Researcher: The target is glycine cleavage system H protein: MTTYYTKEHEWLRVDGDVATVGITAHAAEELGEIVFFEVTAQGAIKQGDSAAVVESVKAASDIYAPVNGEVVEANPALADDPSLINSAPEADGWMFTMRLADAAQLDDLLDAEAYKALIG

The starting binder is a nanobody: EVQLVESGGGLVQAGGSLGLSCSASGLTVSTNTMGWYRQAPGKQREFVARILGSGRLSYADTVKGRFTISRDNAKNTVYLQMNSLKPEDTAVYYCSSQRGISPEYWGQGTLVTVSS

The two are predicted to dock like this:
Amino acid sequence: MTTYYTKEHEWLRVDGDVATVGITAHAAEELGEIVFFEVTAQGAIKQGDSAAVVESVKAASDIYAPVNGEVVEANPALADDPSLINSAPEADGWMFTMRLADAAQLDDLLDAEAYKALIG
Amino acid sequence: EVQLVESGGGLVQAGGSLGLSCSASGLTVSTNTMGWYRQAPGKQREFVARILGSGRLSYADTVKGRFTISRDNAKNTVYLQMNSLKPEDTAVYYCSSQRGISPEYWGQGTLVTVSS
Repeated sequence: MTTYYTKEHEWLRVDGDVATVGITAHAAEELGEIVFFEVTAQGAIKQGDSAAVVESVKAASDIYAPVNGEVVEANPALADDPSLINSAPEADGWMFTMRLADAAQLDDLLDAEAYKALIG
Repeated sequence: EVQLVESGGGLVQAGGSLGLSCSASGLTVSTNTMGWYRQAPGKQREFVARILGSGRLSYADTVKGRFTISRDNAKNTVYLQMNSLKPEDTAVYYCSSQRGISPEYWGQGTLVTVSS
């Protein structure tokens, strides 16, 4: 199981051909208190397409697909309590799962050290 | 190279209307979060309106009901329709784009002056 990151502050945790996606603690802190979350993609998605939206009291953002694939499941806990993204962004605050279409695209992504360097 | 070019600013009387445009190149308006911000003299730049790649809209409370953000994906252009303008709306208006949680690219700005 390997975790990858994007420059848009998504994390992708890969286990075989299925991955879990969310946003980093850094992104959750910058957004502030999250009050709304919705997975907007259904089925097939391409790398860089908007797959979900998140809104806080002060900002709103698309959540982009880190790689090509297919959305499998949205985290049902976020419908009732989107603030899980703030309290556990890289754990219970996961946003959706997806099946990978092109594992070579993982080479485009950052590892933990490169992401840590990105955010300083 | 990403470029955002605002147009449509000018002088308008209070109660009037004005439409702003933002032409984008080097990015696709339909997949980016596009926004309008404004900066009055001596003040910090503030959020006005946002349209997400998904189409979800957000507005600052001070402009809700008066301003409308929209986009034309075929022209790769974002618009801000401003109605019922007030002197407090006087500012330089900036178009922005982002793919993350905060704006990454900015236009040059277009001045809107609302006279009383």

Where do they meet?

Modeller: The site spans the target's strand from A60 to Y64, neighboring strand residues F36, V53 and E55, a helical patch at A27, E30 and L31, and loop residues such as E8 and G48. The binder reaches it with all three CDR loops. Numbering is sequential along each chain, without an antibody scheme. Every structure and outcome here comes from prediction, with nothing measured. Each round mutates the incumbent, the best binder so far, and is compared with it.

Researcher: What does S54P/R99P do? In CDR2, S54 rests against target T40 and makes a backbone hydrogen bond to D62. In CDR3, R99 forms a salt bridge with target E8, bonds to G48's backbone and leans on Y64.

Modeller: It scores below the incumbent, with no reliable placement on the target. Proline restricts the backbone, lacks an amide hydrogen and cannot replace arginine's charge, so either mutation could be responsible.

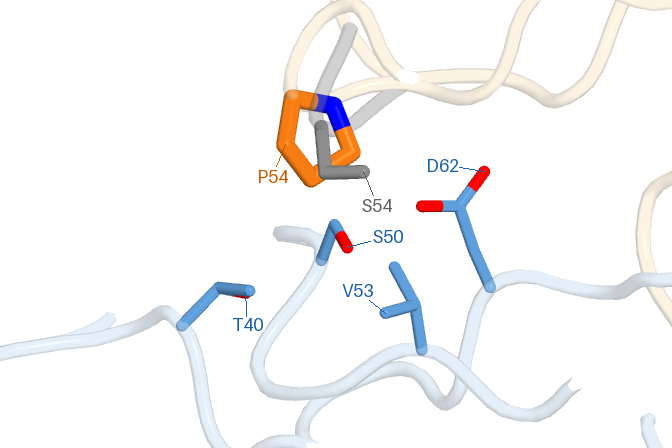
S54P beside target T40, S50, V53 and D62, with the old side chain gray, the new one orange and target residues blue. Here and below, any dashes link polar atoms that lie close in one sampled model; only those that persist from model to model count as bonds in the text.

Researcher: And R56G/I101T? R56, in CDR2, lies against target F36 and V53 and pairs with E55. I101, in CDR3, meets target A27, E30 and L31.

Modeller: The pair scores below the incumbent, and its binding geometry is uncertain. Losing a salt bridge and shrinking a hydrophobic side chain are both plausible costs.

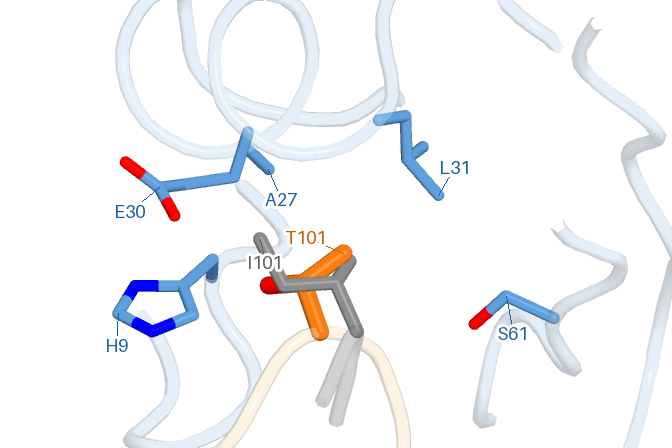
I101T with target H9, A27, E30, L31 and S61.

Researcher: What about L52A? This CDR2 leucine sits against target V53, A60, S61 and D62.

Modeller: Alone, it scores far below the incumbent and yields no trustworthy complex. Alanine is probably too short to cover the strand surface that leucine buries.

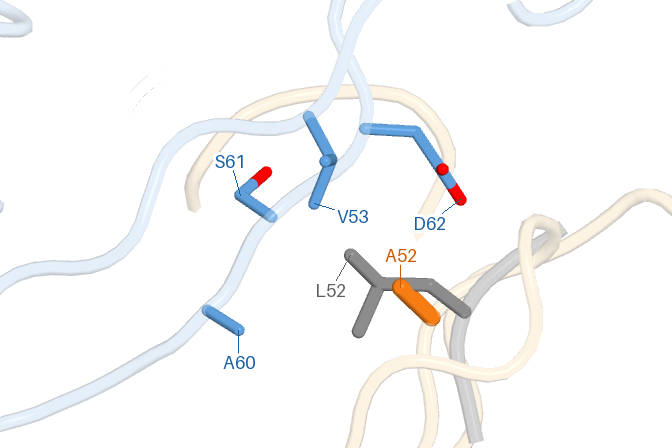
L52A with target V53, A60, S61 and D62.

Researcher: Next is S54G/G100V. S54 contacts target T40 and D62, while G100, in CDR3, makes a backbone hydrogen bond to target S61.

Modeller: That scores far below the incumbent, without a dependable docking arrangement. A branched valine may crowd the close approach to the target strand, although glycine at binder position 54 could also loosen CDR2.

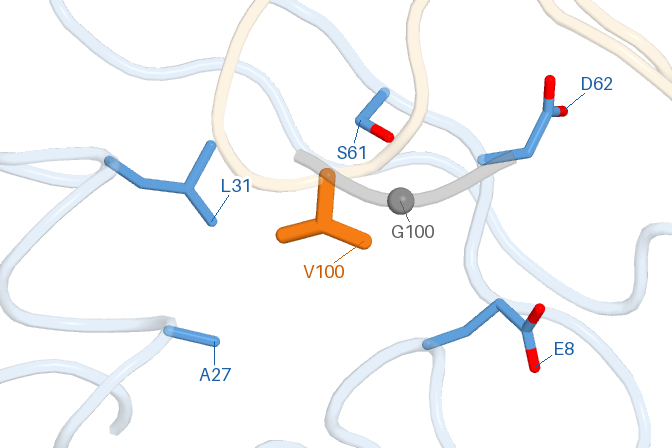
G100V with target E8, A27, L31, S61 and D62.

Researcher: How does T33A fare? The CDR1 threonine hydrogen-bonds to target D62.

Modeller: It scores above the incumbent and takes its place. A33 only grazes target D62 and Y64, so the contacts don't explain the gain. Perhaps a smaller side chain lets the surrounding loops settle more comfortably.

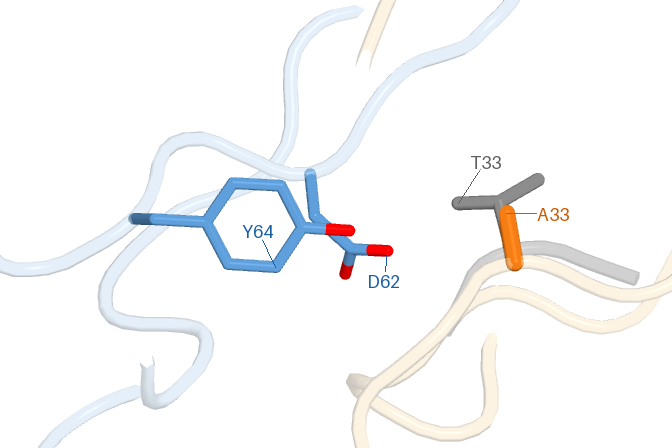
T33A with target D62 and Y64.

Researcher: With A33 carried forward, what about L52Y/G100S? L52 covers target V53 and A60 to D62, and G100 bonds to target S61.

Modeller: This variant scores far below the incumbent. Y52 reaches the same target residues as leucine, but S100 loses the backbone bond and hardly meets S61. That loss may matter, as may tyrosine's bulk.

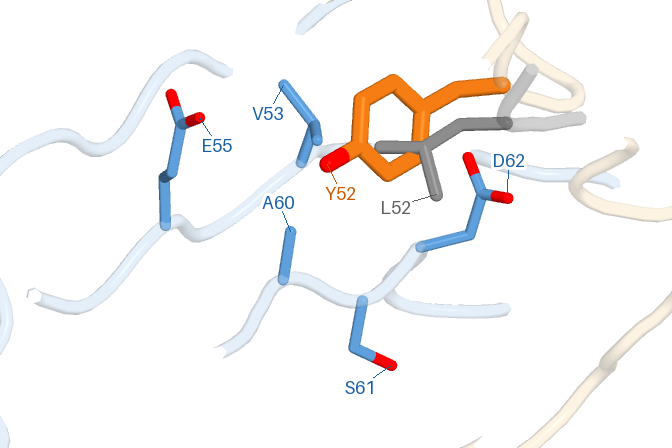
L52Y with target V53, E55, A60, S61 and D62.

Researcher: Then T31S/L52N? In CDR1, T31 makes a backbone hydrogen bond to target Y64, and L52 lies on the patch around target V53 and A60.

Modeller: Together they score far below the incumbent, and the binder's position is unresolved. Serine could in principle keep a backbone bond, so I suspect polar asparagine on that nonpolar patch, though this round cannot separate them.

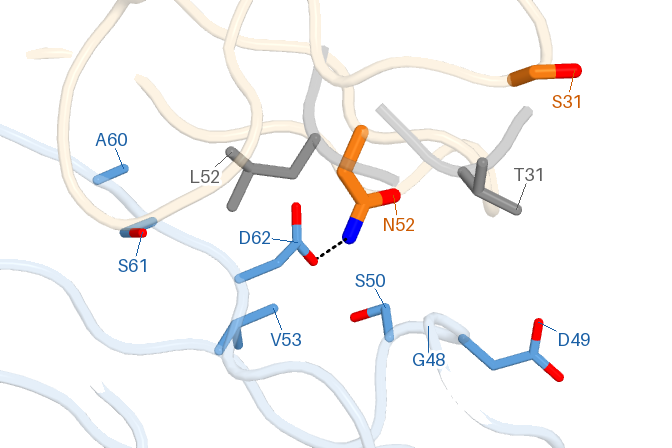
T31S/L52N with target G48, D49, S50, V53 and A60 to D62.

Researcher: What happens with L52F/G53S? L52 covers that same patch, and its neighbor G53 bonds through its backbone to target D62.

Modeller: The design scores below the incumbent. F52 keeps leucine's contacts and adds target E55, while S53 preserves the D62 bond. Target Y64 loses its backbone bond with binder T31 and gains one with R99. The contacts give no clear cause, though the ring may fit less well than leucine.

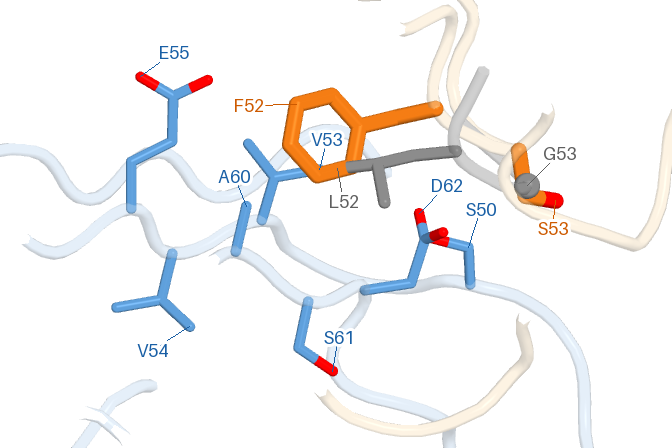
L52F/G53S with target S50, V53, E55 and A60 to D62.

Researcher: And G53A/I101F? G53 has its backbone bond to target D62, and in this incumbent I101 touches target E30 and L31.

Modeller: This pair scores above the incumbent, so both mutations stay. A53 retains the D62 bond, and F101 meets target H9, A27, L31 and S61, although binder T31 loses its bond to Y64. The ring may fill that largely nonpolar recess better, and alanine may steady CDR2. Neither is tested alone.

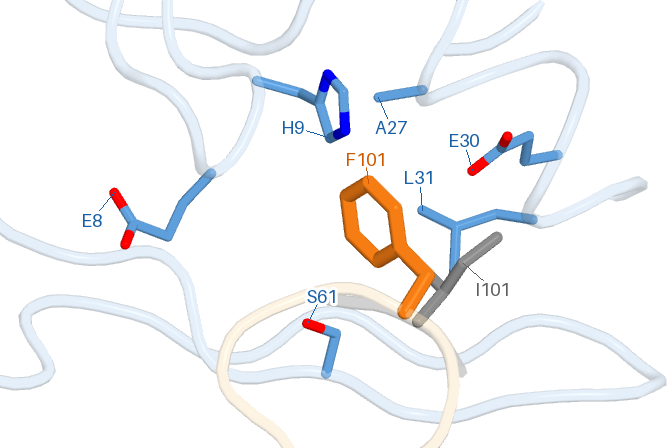
I101F with target E8, H9, A27, E30, L31 and S61.

Researcher: What of S54A/Q98R? S54 now bonds to target D62 through both backbone and side chain. Q98, in CDR3, just brushes target A60 and Y64.

Modeller: It scores above the incumbent and replaces it. A54 keeps the backbone bond and rests against target T40, while R98 only skims Y64. Binder T31 regains its Y64 bond, and L52 loses contact with target D62. The serine hydroxyl seems dispensable, and extra positive charge may suit this acidic target, but the credit cannot be divided.

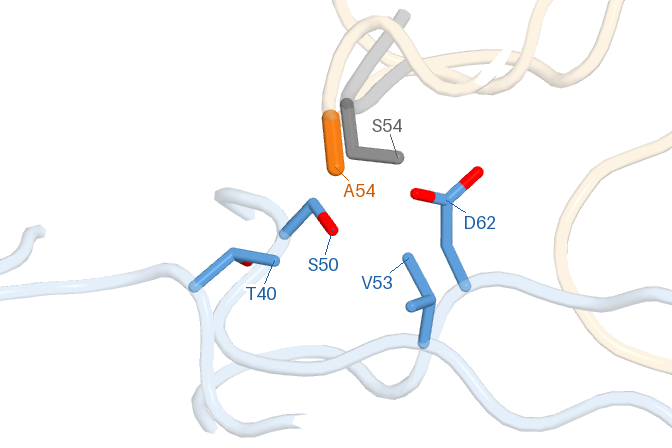
S54A with target T40, S50, V53 and D62.

Researcher: From there, what does A53Q/A54S do? Both alanines make backbone bonds to target D62, and A54 also touches T40.

Modeller: It scores below the incumbent. Q53 reaches target S50 and Y64, and S54 trades T40 for a side-chain bond to D62. Binder R50 gains contact with target A60, and the backbone bond to Y64 passes from binder T31 to G100. Binder R99 loses its salt bridge with target E8, suggesting that the new contacts come with an unfavorable shift in seating.

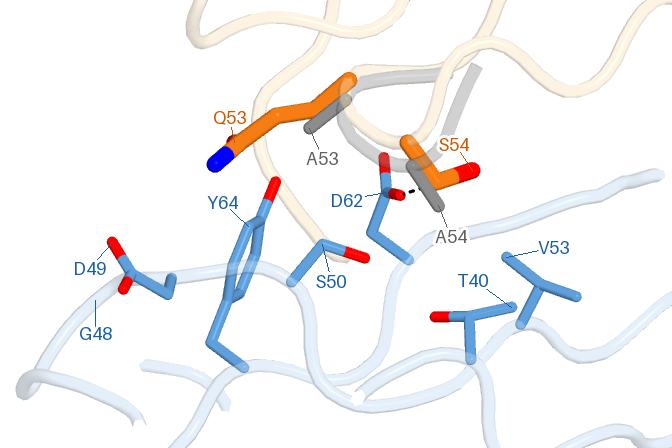
A53Q/A54S with target T40, G48 to S50, V53, D62 and Y64.

Researcher: How about R56F/R99L? R56 touches target F36 and pairs with E55. R99 pairs with target E8 and contacts G48 and Y64.

Modeller: The result scores far below the incumbent, with no convincing bound arrangement. Neither replacement can form a salt bridge, which probably matters on such an acidic surface.

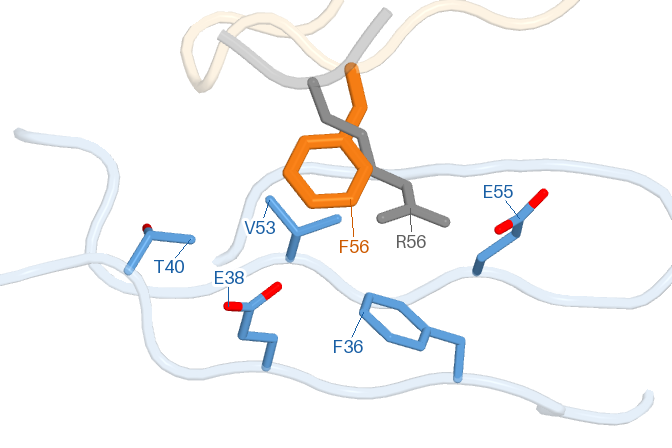
R56F with target F36, E38, T40, V53 and E55.

Researcher: And A33E/R56Q? A33 sits in faint contact with target D62 and Y64, while R56 engages target F36 and E55.

Modeller: These score far below the incumbent. E33 bonds to target S61 and the D62 backbone, but brings its negative charge close to D62's. Q56 has no salt bridge and only grazes target T40 and V53. Binder R99 adds contact with G48, while T31 and A54 lose target Y64 and T40 respectively. Charge repulsion and the missing ion pair are both likely costs.

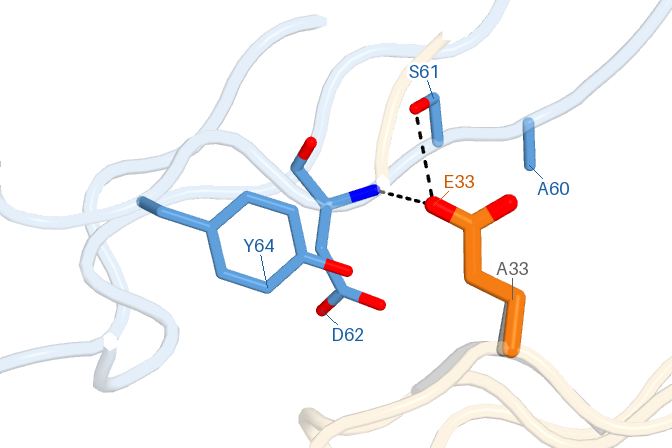
A33E with target A60, S61, D62 and Y64.

Researcher: What about A53Y/R56F? A53 holds target D62 by its backbone, and R56 meets target F36 and E55.

Modeller: It scores far below the incumbent. Y53 keeps the D62 bond, hydrogen-bonds to target D49 and touches S50 and Y64. F56 spreads over target F36, V53, E55 and A60. Binder L52 regains D62, A54 leaves T40, and G100 takes over the Y64 bond from T31. The added surface apparently cannot offset the lost salt bridge, the altered seating, or both.

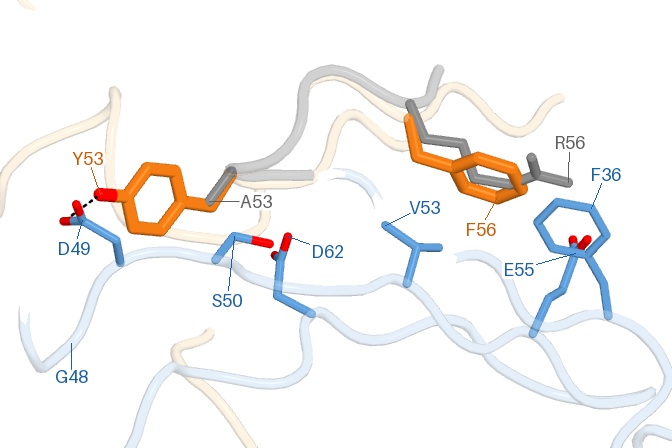
A53Y/R56F with target F36, D49, S50, V53, E55 and D62.

Researcher: Then R56L/F101Q? R56 has its contacts with target F36 and E55, and F101 now nestles among target H9, I23, A27, L31, S61 and I63.

Modeller: The combination scores below the incumbent. L56 scarcely reaches target V53, and Q101 retains only H9 and L31. Losing the salt bridge and leaving the recess underfilled could each contribute.

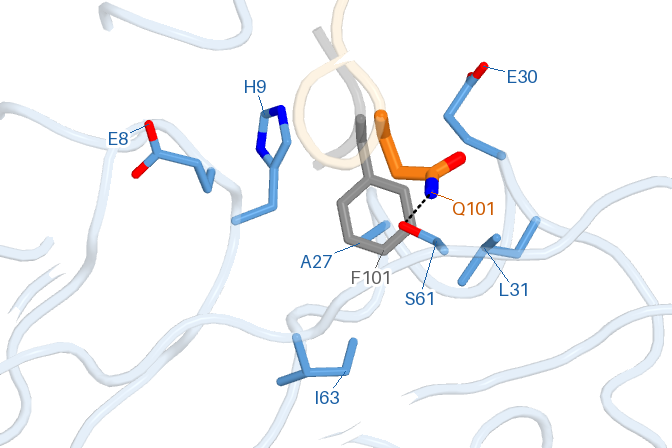
F101Q with target H9, A27, E30, L31, S61 and I63.

Researcher: What does A53Y/F101W give? A53 bonds to target D62, and F101 occupies the recess reaching target I23 and I63.

Modeller: That variant scores far below the incumbent. Y53 keeps the D62 bond and touches target S50 and Y64. W101 bonds to target E8 and contacts H9, A27, E30 and L31, but misses I23, S61 and I63. Binder R99 loses its E8 salt bridge, L52 regains D62, and the Y64 bond again moves from binder T31 to G100. Tryptophan may be too large to sit deeply, though tyrosine may share the blame.

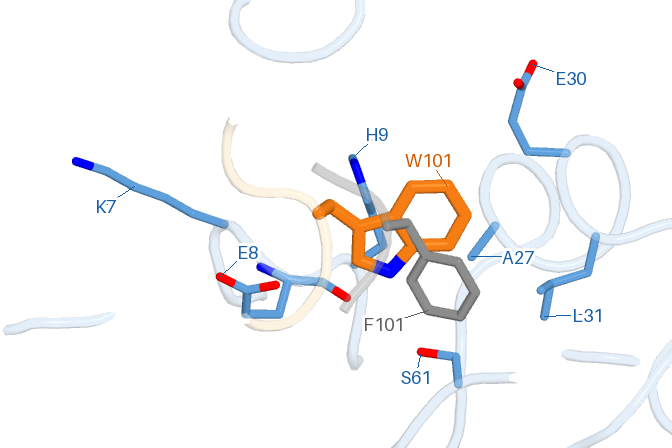
F101W with target E8, H9, A27, E30, L31 and S61.

Researcher: And R56K/F101G? R56 pairs with target E55 beside F36, and F101 fills the recess around target L31.

Modeller: It scores far below the incumbent, and no placement is credible. Glycine would leave the recess empty. Lysine keeps the charge but lacks arginine's flat guanidinium group, so it may contribute too.

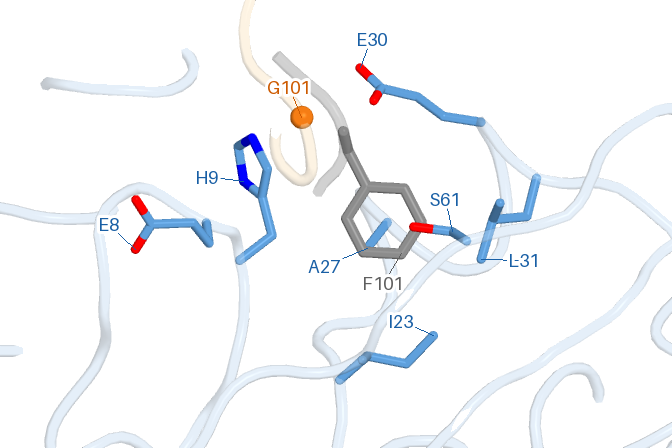
F101G with target H9, I23, A27, E30, L31 and S61.

Researcher: Which design is best overall?

Modeller: The one carrying T33A/G53A/S54A/Q98R/I101F: EVQLVESGGGLVQAGGSLGLSCSASGLTVSTNAMGWYRQAPGKQREFVARILAAGRLSYADTVKGRFTISRDNAKNTVYLQMNSLKPEDTAVYYCSSRRGFSPEYWGQGTLVTVSS

It scores far above the start, and its predicted interface is moderately confident. Whether it really binds is unknown.

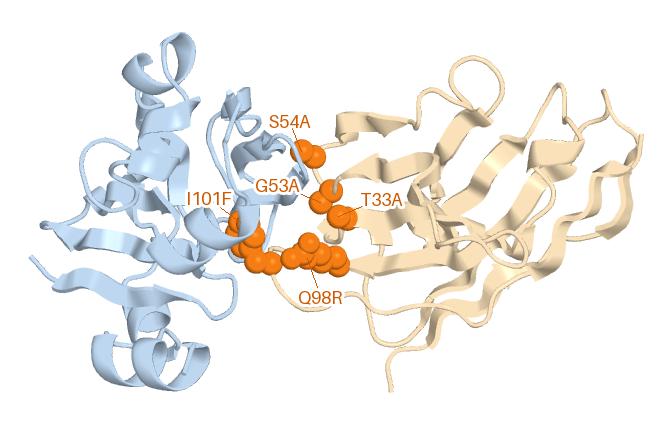
The whole final complex, with the target pale blue, the binder pale orange and side chains that differ from the start as orange spheres.

Researcher: So what does this target want from a binder?

Modeller: The predictions favor close backbone hydrogen bonding along its strand: binder A53 and A54 to target D62, G100 to S61, and T31 to Y64. Small side chains suit binder positions 33, 53, 54 and 100. Binder L52 covers target V53 and A60, and F101 fills the recess lined by target H9, I23, A27, L31 and I63. Binder arginines 56 and 99 pair with target E55 and E8.

The predictions argue against shrinking L52, replacing those arginines, putting bulk at binder position 53, swapping F101 for something tiny, polar or larger, and placing an acid near target D62. Only T33A and L52A are tested alone, so the other preferences are inferred from paired mutations.